Researcher: The target is egg-white cystatin: ACGLPAPYLQKPNSTAPPGFPRVLDPHDPRVRTAARFGVYRYNNSSNDLFLFRESRITRALVQVVRGLKYMIHVEISRTVCDKRGHSNLDSCDFQKKKKLQQMLRCYFEVWTIPWLHQVHVPVSRC

The starting binder is a nanobody: QVQLQESGGGLVQAGGSLRLSCAASGSIDDLDPMGWYRQAPGKQREFVAISVLGATFYAGSVKGRFTISRDNAKNTVYLQMNSLEPEDTAVYYCNVQAGITNYWGQGTQVTVSA

Modelled complex:
Amino acid sequence: ACGLPAPYLQKPNSTAPPGFPRVLDPHDPRVRTAARFGVYRYNNSSNDLFLFRESRITRALVQVVRGLKYMIHVEISRTVCDKRGHSNLDSCDFQKKKKLQQMLRCYFEVWTIPWLHQVHVPVSRC
Amino acid sequence: QVQLQESGGGLVQAGGSLRLSCAASGSIDDLDPMGWYRQAPGKQREFVAISVLGATFYAGSVKGRFTISRDNAKNTVYLQMNSLEPEDTAVYYCNVQAGITNYWGQGTQVTVSA
């Protein structure tokens, strides 16, 4: 796909062909769910003392490619939750002490195959 | 809330055809994906067919014989089942996603006799 998608508020009746990337509202719950998988990958490989959580999704695209590939630009921010604890990230507040605050601008590609119950994060760049 | 009403199951002889329907109702506008799963006695529920953002995917065992389609104006997904085999006997379940919530129908029995 080489063209730009229509404006994000467009509600096309399938104006883009199958397989063409489509812009999603960054506040779409499906986008946040996909971004969270990228966050899990980041936390799993991080040496930080604290878990990070998505703090602001700035842009999201989705493409049908033997499943759904989400292409997400997201800011992730350090939380108060210790990485070694078993914490639900939804309950982890962001750091409030300035010296402990950190935000990273990340790009994730998250590939989901709902009928196989599989999720992969082939691209994670922060 | 989304309510699902399945129809079209029944008894058919091998080689025959059935068409399943699953009508979604409620105050939800963006129903995607929509699909079909089945569960035979003594087996785990298995994927059959799914419609995702205008694309369709099938389990290998039904590809070429089953066709999923949808009518977005009616929020209805269909499963056309041709060349039915006794191995297709199962309870067929509709699955519809609205937002991040998955809804399941109560199931409709398909029985294929030899």

Where do they meet?

Modeller: The site spans helical Pro29 and Arg30 of the target, strand residues Val62, Val64 and Leu68, and loops carrying Arg22, Arg66, Pro114 and Trp115. The nanobody's Phe47, Ile50 and Phe57 gather around Trp115, CDR2 covers the strand residues, and Ile100 meets the target's Pro29. Numbering is sequential along each chain, with no antibody scheme. All the structures are models, so every effect on binding is a prediction.

Researcher: What do the binder mutations V52M, F57T and I100Q do together?

Modeller: The mutant is inferior by the score to the starting design, our incumbent. Val52 rests on the target's Leu68, Phe57 on Val64, Arg66 and Trp115, and Ile100 on Pro29. Two of these become polar, which may weaken packing, but the mutant has no reliable pose to check.

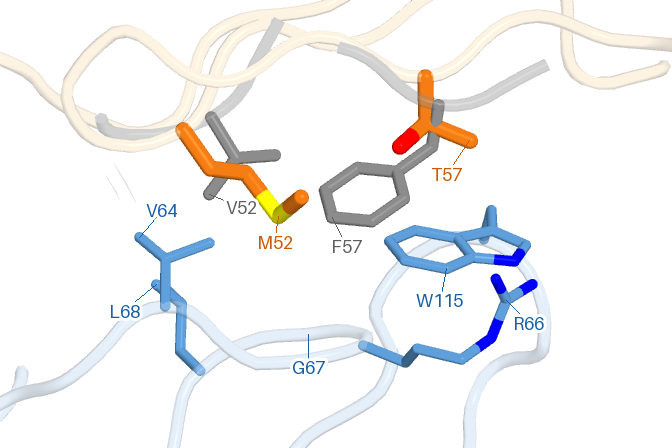
V52M and F57T near the target's Val64, Leu68 and Trp115, with old side chains gray, new ones orange and target residues blue. Here and below, any dashes link polar atoms that lie close in one sampled model; a bond that most other predictions lack is treated as absent in the text.

Researcher: And L53E?

Modeller: Inferior by the score. Leu53, in CDR2, lies against the target's Val62, Val64 and Leu68 while its backbone hydrogen-bonds to Arg22. Glutamate would bring charge to that nonpolar patch, a plausible cost, though its placement is uncertain.

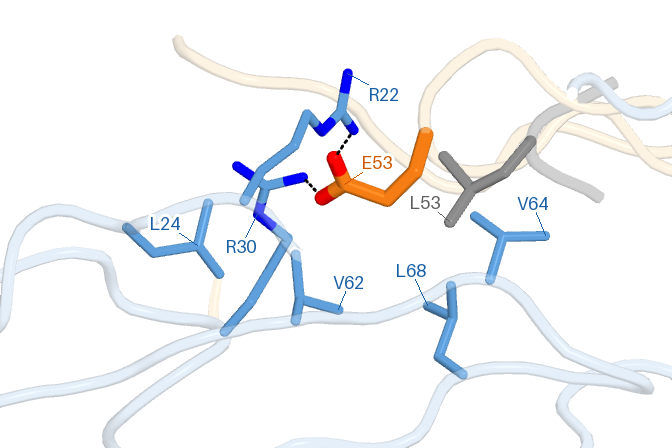
L53E beside the target's Arg22, Val62, Val64 and Leu68.

Researcher: How about L53I?

Modeller: It is also inferior by the score, with no dependable pose. Isoleucine is as hydrophobic as leucine but branches nearer the backbone, so shape may matter here.

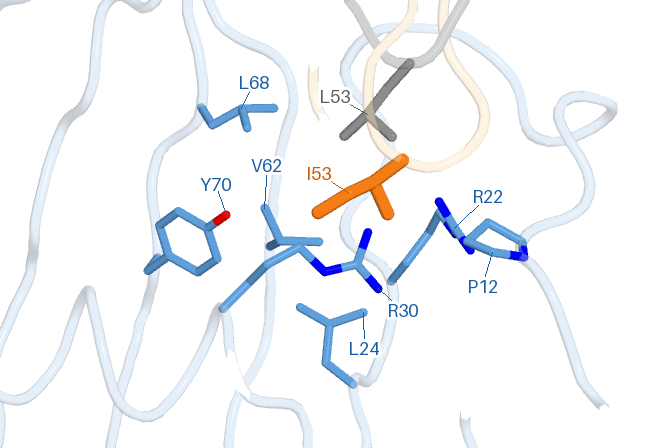
L53I among the target's Arg22, Val62 and Leu68.

Researcher: What about L53A?

Modeller: By the score, it is inferior, and the binder is not placed with confidence. A methyl group probably gives up leucine's packing without gaining anything in return.

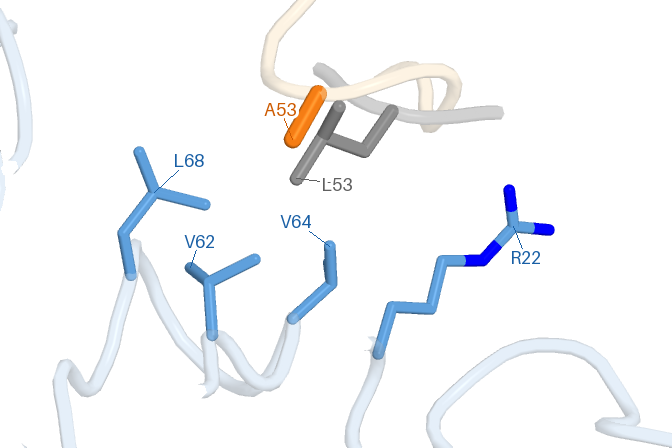
L53A with the target's Arg22, Val62, Val64 and Leu68.

Researcher: What does D30S do in CDR1?

Modeller: It is about level by the score, so the incumbent stays. The binder's Asp30 only grazes the target's Arg30, as does serine, suggesting that the charge contributes little in this design. The pose moves, bringing the binder's Gln97 against the target's Pro114.

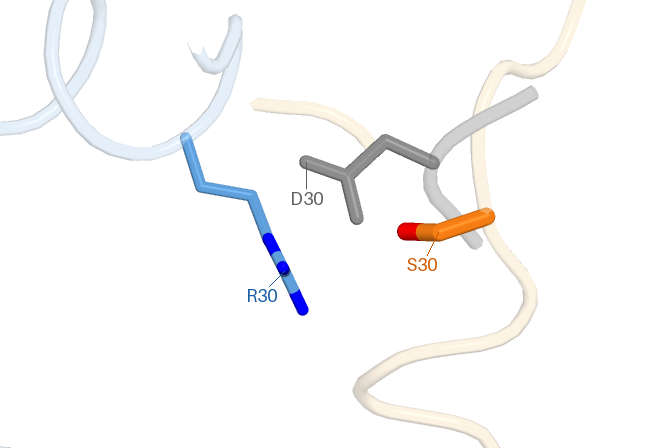
D30S near the target's Arg30, with the old binder laid onto the new pose.

Researcher: And G54L in CDR2?

Modeller: That mutant is inferior by the score and has no clear pose. Gly54 only brushes the target's Pro18, so contacts explain little. Leucine might crowd the loop or restrict its backbone.

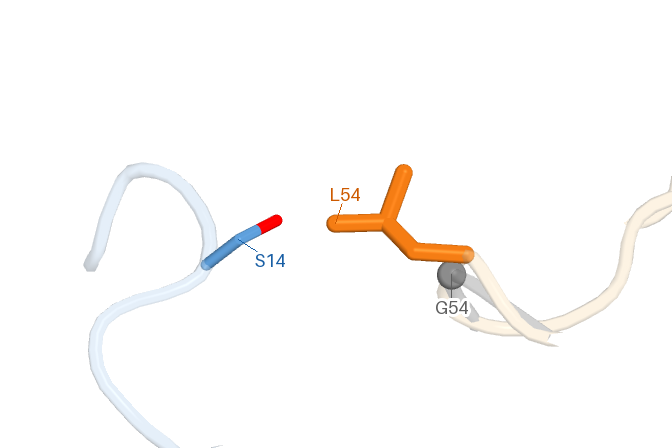
G54L near the target's Ser14, overlaid on the earlier pose.

Researcher: How do F57H, Q97K and G99H fare?

Modeller: Together they are inferior by the score, leaving the pose uncertain. In CDR3, Gln97 has no steady contact and Gly99 skims the target's Arg30. A more polar ring at 57 could suit Val64 and Trp115 less well, but the three effects cannot be separated.

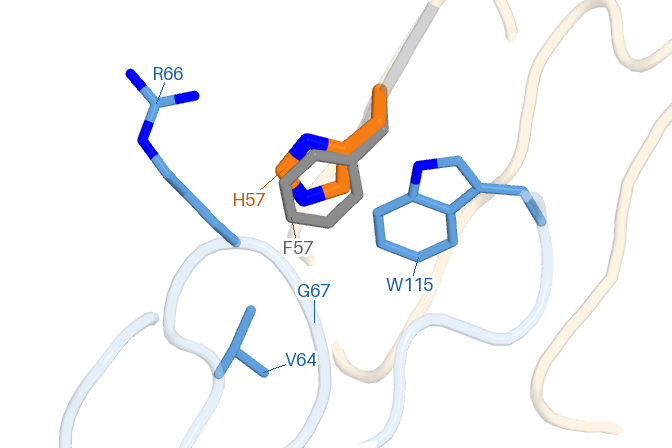
F57H near the target's Val64, Arg66 and Trp115, overlaid on the earlier pose.

Researcher: What happens with L53P?

Modeller: The score shows a near tie, and the incumbent is kept. Of leucine's partners, proline retains only the target's Val64. As the pose shifts, the binder's Val52 leaves Leu68 and Phe57 leaves Val64. Meanwhile CDR1 engages: Asp29 forms a salt bridge with the target's Arg30, Asp30 forms one with Arg22, and Leu31 leans on Arg22. These gains seem to offset the losses.

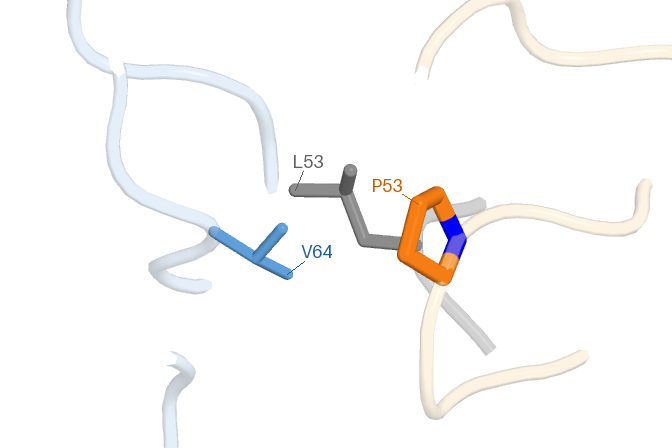
L53P beside the target's Val64, with the old binder laid onto the new pose.

Researcher: What of D30Y, V52G and F57V?

Modeller: The combination is inferior by the score, and no trustworthy pose emerges. Tyrosine replaces an aspartate with little contact, while the other mutations shrink side chains that meet the target's Leu68, Val64 and Trp115. Lost nonpolar surface is a possible cause.

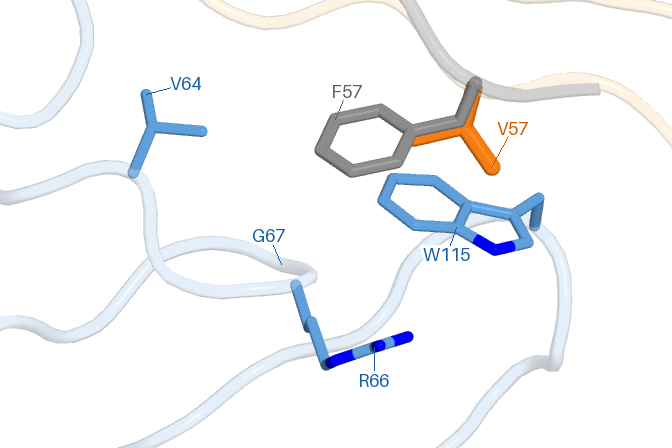
F57V near the target's Val64, Arg66 and Trp115, overlaid on the earlier pose.

Researcher: And I50P, L53F and G99R?

Modeller: Inferior by the score, with the placement unresolved. Proline replaces an isoleucine touching the target's Trp115, phenylalanine adds bulk by the strand residues, and arginine brings positive charge near Arg30. Any of them could be responsible.

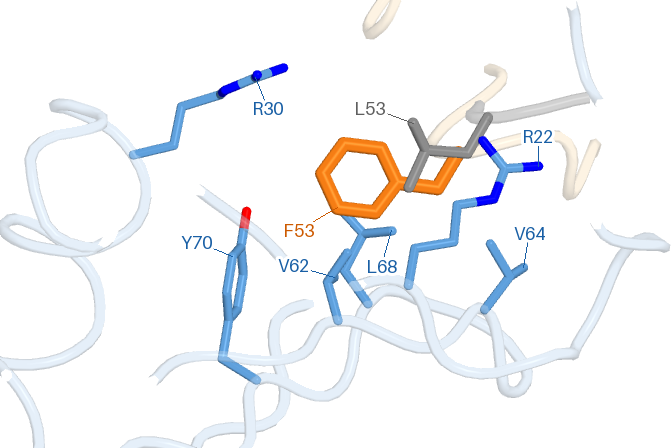
L53F among the target's Arg22, Val62, Val64 and Leu68, overlaid on the earlier pose.

Researcher: What does V52L do?

Modeller: It is far superior by the score and becomes the incumbent. Valine touches the target's Leu68, whereas leucine reaches both Leu68 and Gly67. The longer side chain probably fits this nonpolar edge more closely, even though the binder's Leu53 loses contact with Val62.

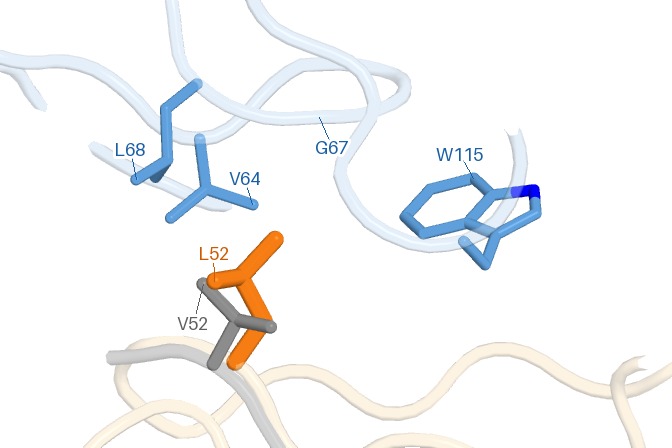
V52L beside the target's Gly67, Leu68 and Trp115.

Researcher: From there, how do L52F, F57Y and G99Q fare?

Modeller: By the score they are far inferior, and the pose is no longer reliable. A rigid ring replaces the leucine against the target's Gly67 and Leu68, position 57 gains a hydroxyl near Val64 and Trp115, and position 99 gains a side chain near Arg30. Crowding is conceivable, but no mutation is isolated.

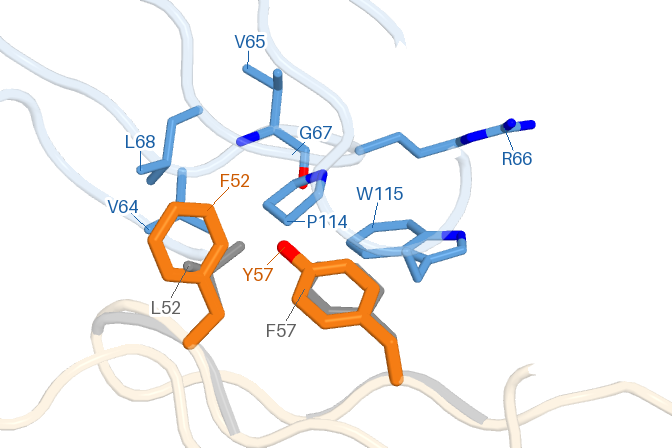
F57Y and L52F near the target's Val64, Leu68 and Trp115, overlaid on the earlier pose.

Researcher: What about L52R, L53R and F57G?

Modeller: This mutant is far inferior by the score and lacks a convincing pose. Arginines replace the leucines that cover the target's Leu68, one of them also touching Arg22, and the ring against Trp115 disappears. Charge repulsion and lost packing could both contribute.

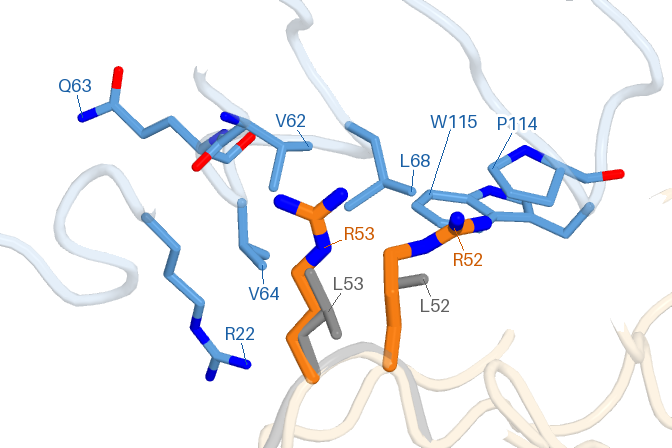
L53R and L52R near the target's Arg22, Val64 and Leu68, overlaid on the earlier pose.

Researcher: And D32Y, I50A and L52S?

Modeller: Far inferior by the score, with an uncertain pose. Asp32 makes only glancing contact with the target's Arg30, but Ile50 meets Trp115 and Leu52 meets Gly67 and Leu68. Shortening both hydrophobic side chains may leave those surfaces poorly covered.

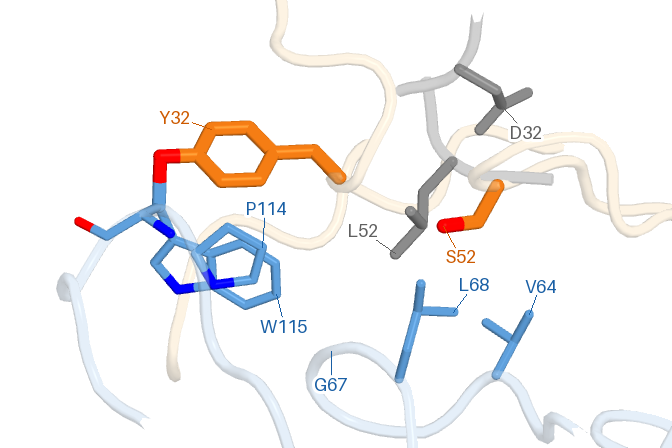
L52S and D32Y near the target's Gly67, Leu68 and Trp115.

Researcher: What comes of P33L, L52V and L53G?

Modeller: The mutant is far superior by the score and takes over as incumbent. In CDR1, Pro33 has no steady contact, whereas Leu33 settles against the target's Pro114 and Trp115. Position 52, valine again, trades Gly67 and Leu68 for Trp115. Gly53 gives up leucine's packing but keeps the backbone hydrogen bond to Arg22. The binder's Leu31 now lies against Arg22 and makes a backbone hydrogen bond to Arg30, while Asp30 and Asp32 form salt bridges with Arg22 and Arg30 respectively. Glycine may make room for CDR1 as Leu33 anchors it, though no single mutation can take the credit.

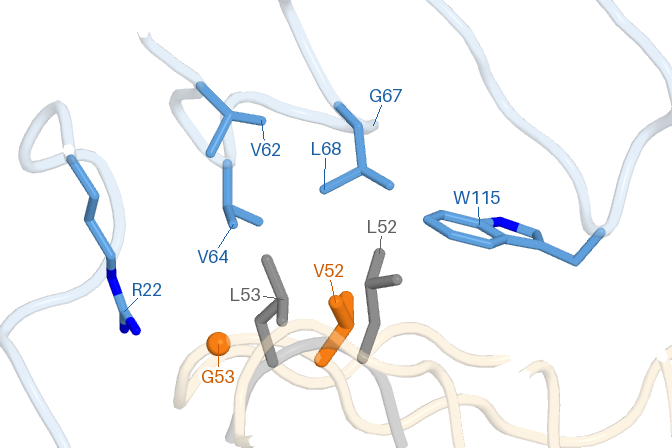
L53G and L52V among the target's Arg22, Val64, Leu68 and Trp115.

Researcher: On that background, what do D30N, D32E and L33E do?

Modeller: They are far inferior by the score, and the binder has no dependable placement. Asparagine removes the charge paired with the target's Arg22, glutamate lengthens the partner of Arg30, and Glu33 would put charge against Pro114 and Trp115. Each could disturb CDR1's fit.

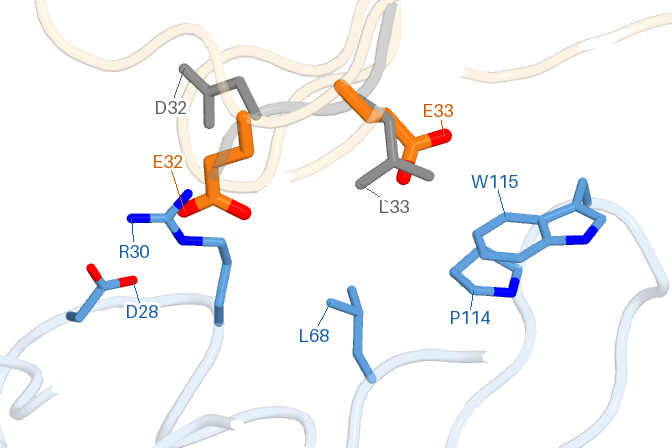
L33E and D32E near the target's Arg30, Pro114 and Trp115, overlaid on the earlier pose.

Researcher: How about I50V, A55V and G99A?

Modeller: The score is essentially unchanged, so none is carried forward. Val50 keeps isoleucine's contact with the target's Trp115, Val55 presses on Pro18 and Val64 where alanine only brushes them, and position 99 still skims Arg30. These modest changes appear tolerated together, but the extra contact brings no net gain.

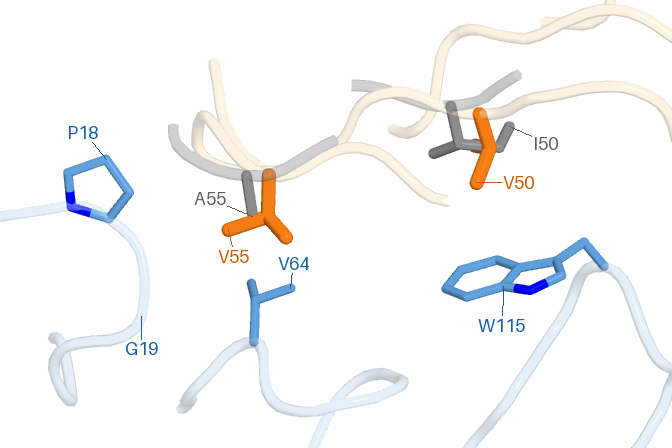
A55V and I50V beside the target's Pro18, Val64 and Trp115.

Researcher: And L31I, D32E and G54R?

Modeller: By the score, that set is far inferior, with the pose in doubt. Leu31 fits against the target's Arg22 and Val62, and Asp32 pairs with Arg30. The replacements keep the chemistry but alter the geometry, while a bulky cation replaces glycine near Pro18. The cause remains open.

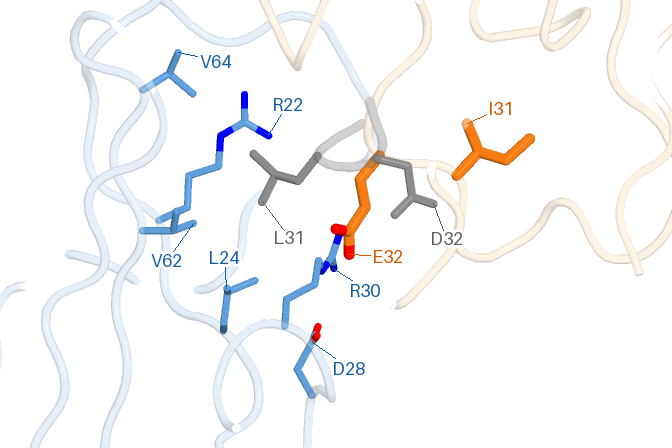
L31I and D32E near the target's Arg22, Arg30 and Val62, overlaid on the earlier pose.

Researcher: What does D32N do?

Modeller: It is inferior by the score. Aspartate forms a salt bridge with the target's Arg30, whereas asparagine, similar in size but neutral, makes only faint contact. That points to the charge being useful here.

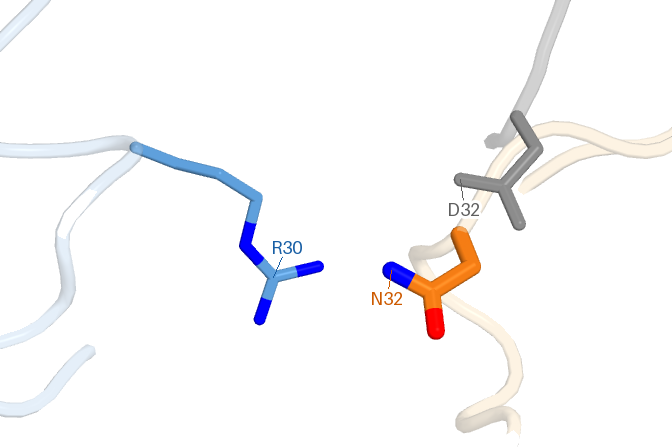
D32N beside the target's Arg30.

Researcher: Which design is best overall?

Modeller: The incumbent carrying P33L and L53G, with position 52 back at its original valine. It is far superior to the start by the score, and its interface is predicted with confidence.

Its sequence is: QVQLQESGGGLVQAGGSLRLSCAASGSIDDLDLMGWYRQAPGKQREFVAISVGGATFYAGSVKGRFTISRDNAKNTVYLQMNSLEPEDTAVYYCNVQAGITNYWGQGTQVTVSA

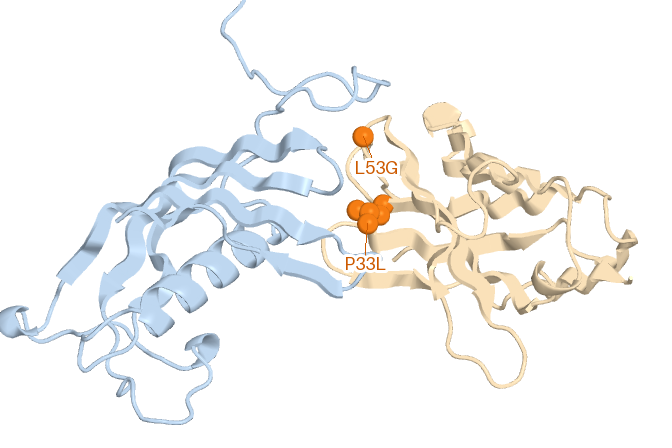
The final complex, with the target pale blue, the binder pale orange and side chains that differ from the start as orange spheres.

Researcher: What does this target want from a binder?

Modeller: The predictions favor a hydrophobic and aromatic cradle for the target's Trp115, built from the binder's Leu33, Tyr37, Phe47, Ile50, Val52 and Phe57. Phe57 also covers Val64 and Arg66, and Ile100 rests on Pro29 and Arg30.

They also favor acidic CDR1 side chains facing the target's arginines: Asp29 and Asp32 for Arg30, and Asp30 for Arg22, with the most direct evidence for Asp32. Among them, Leu31 supplies nonpolar packing on Arg22 and Val62. Alongside Leu33 and Val52, position 53 can be glycine, reaching Arg22 through its backbone.

The models argue against neutralizing Asp32 or putting leucine at 54 and, less directly, against charge on the nonpolar patches or stripping the side chains around Trp115. Preferences at 52 and 53 appear to depend on their neighbours, so the predictions favor designing CDR1 and CDR2 together.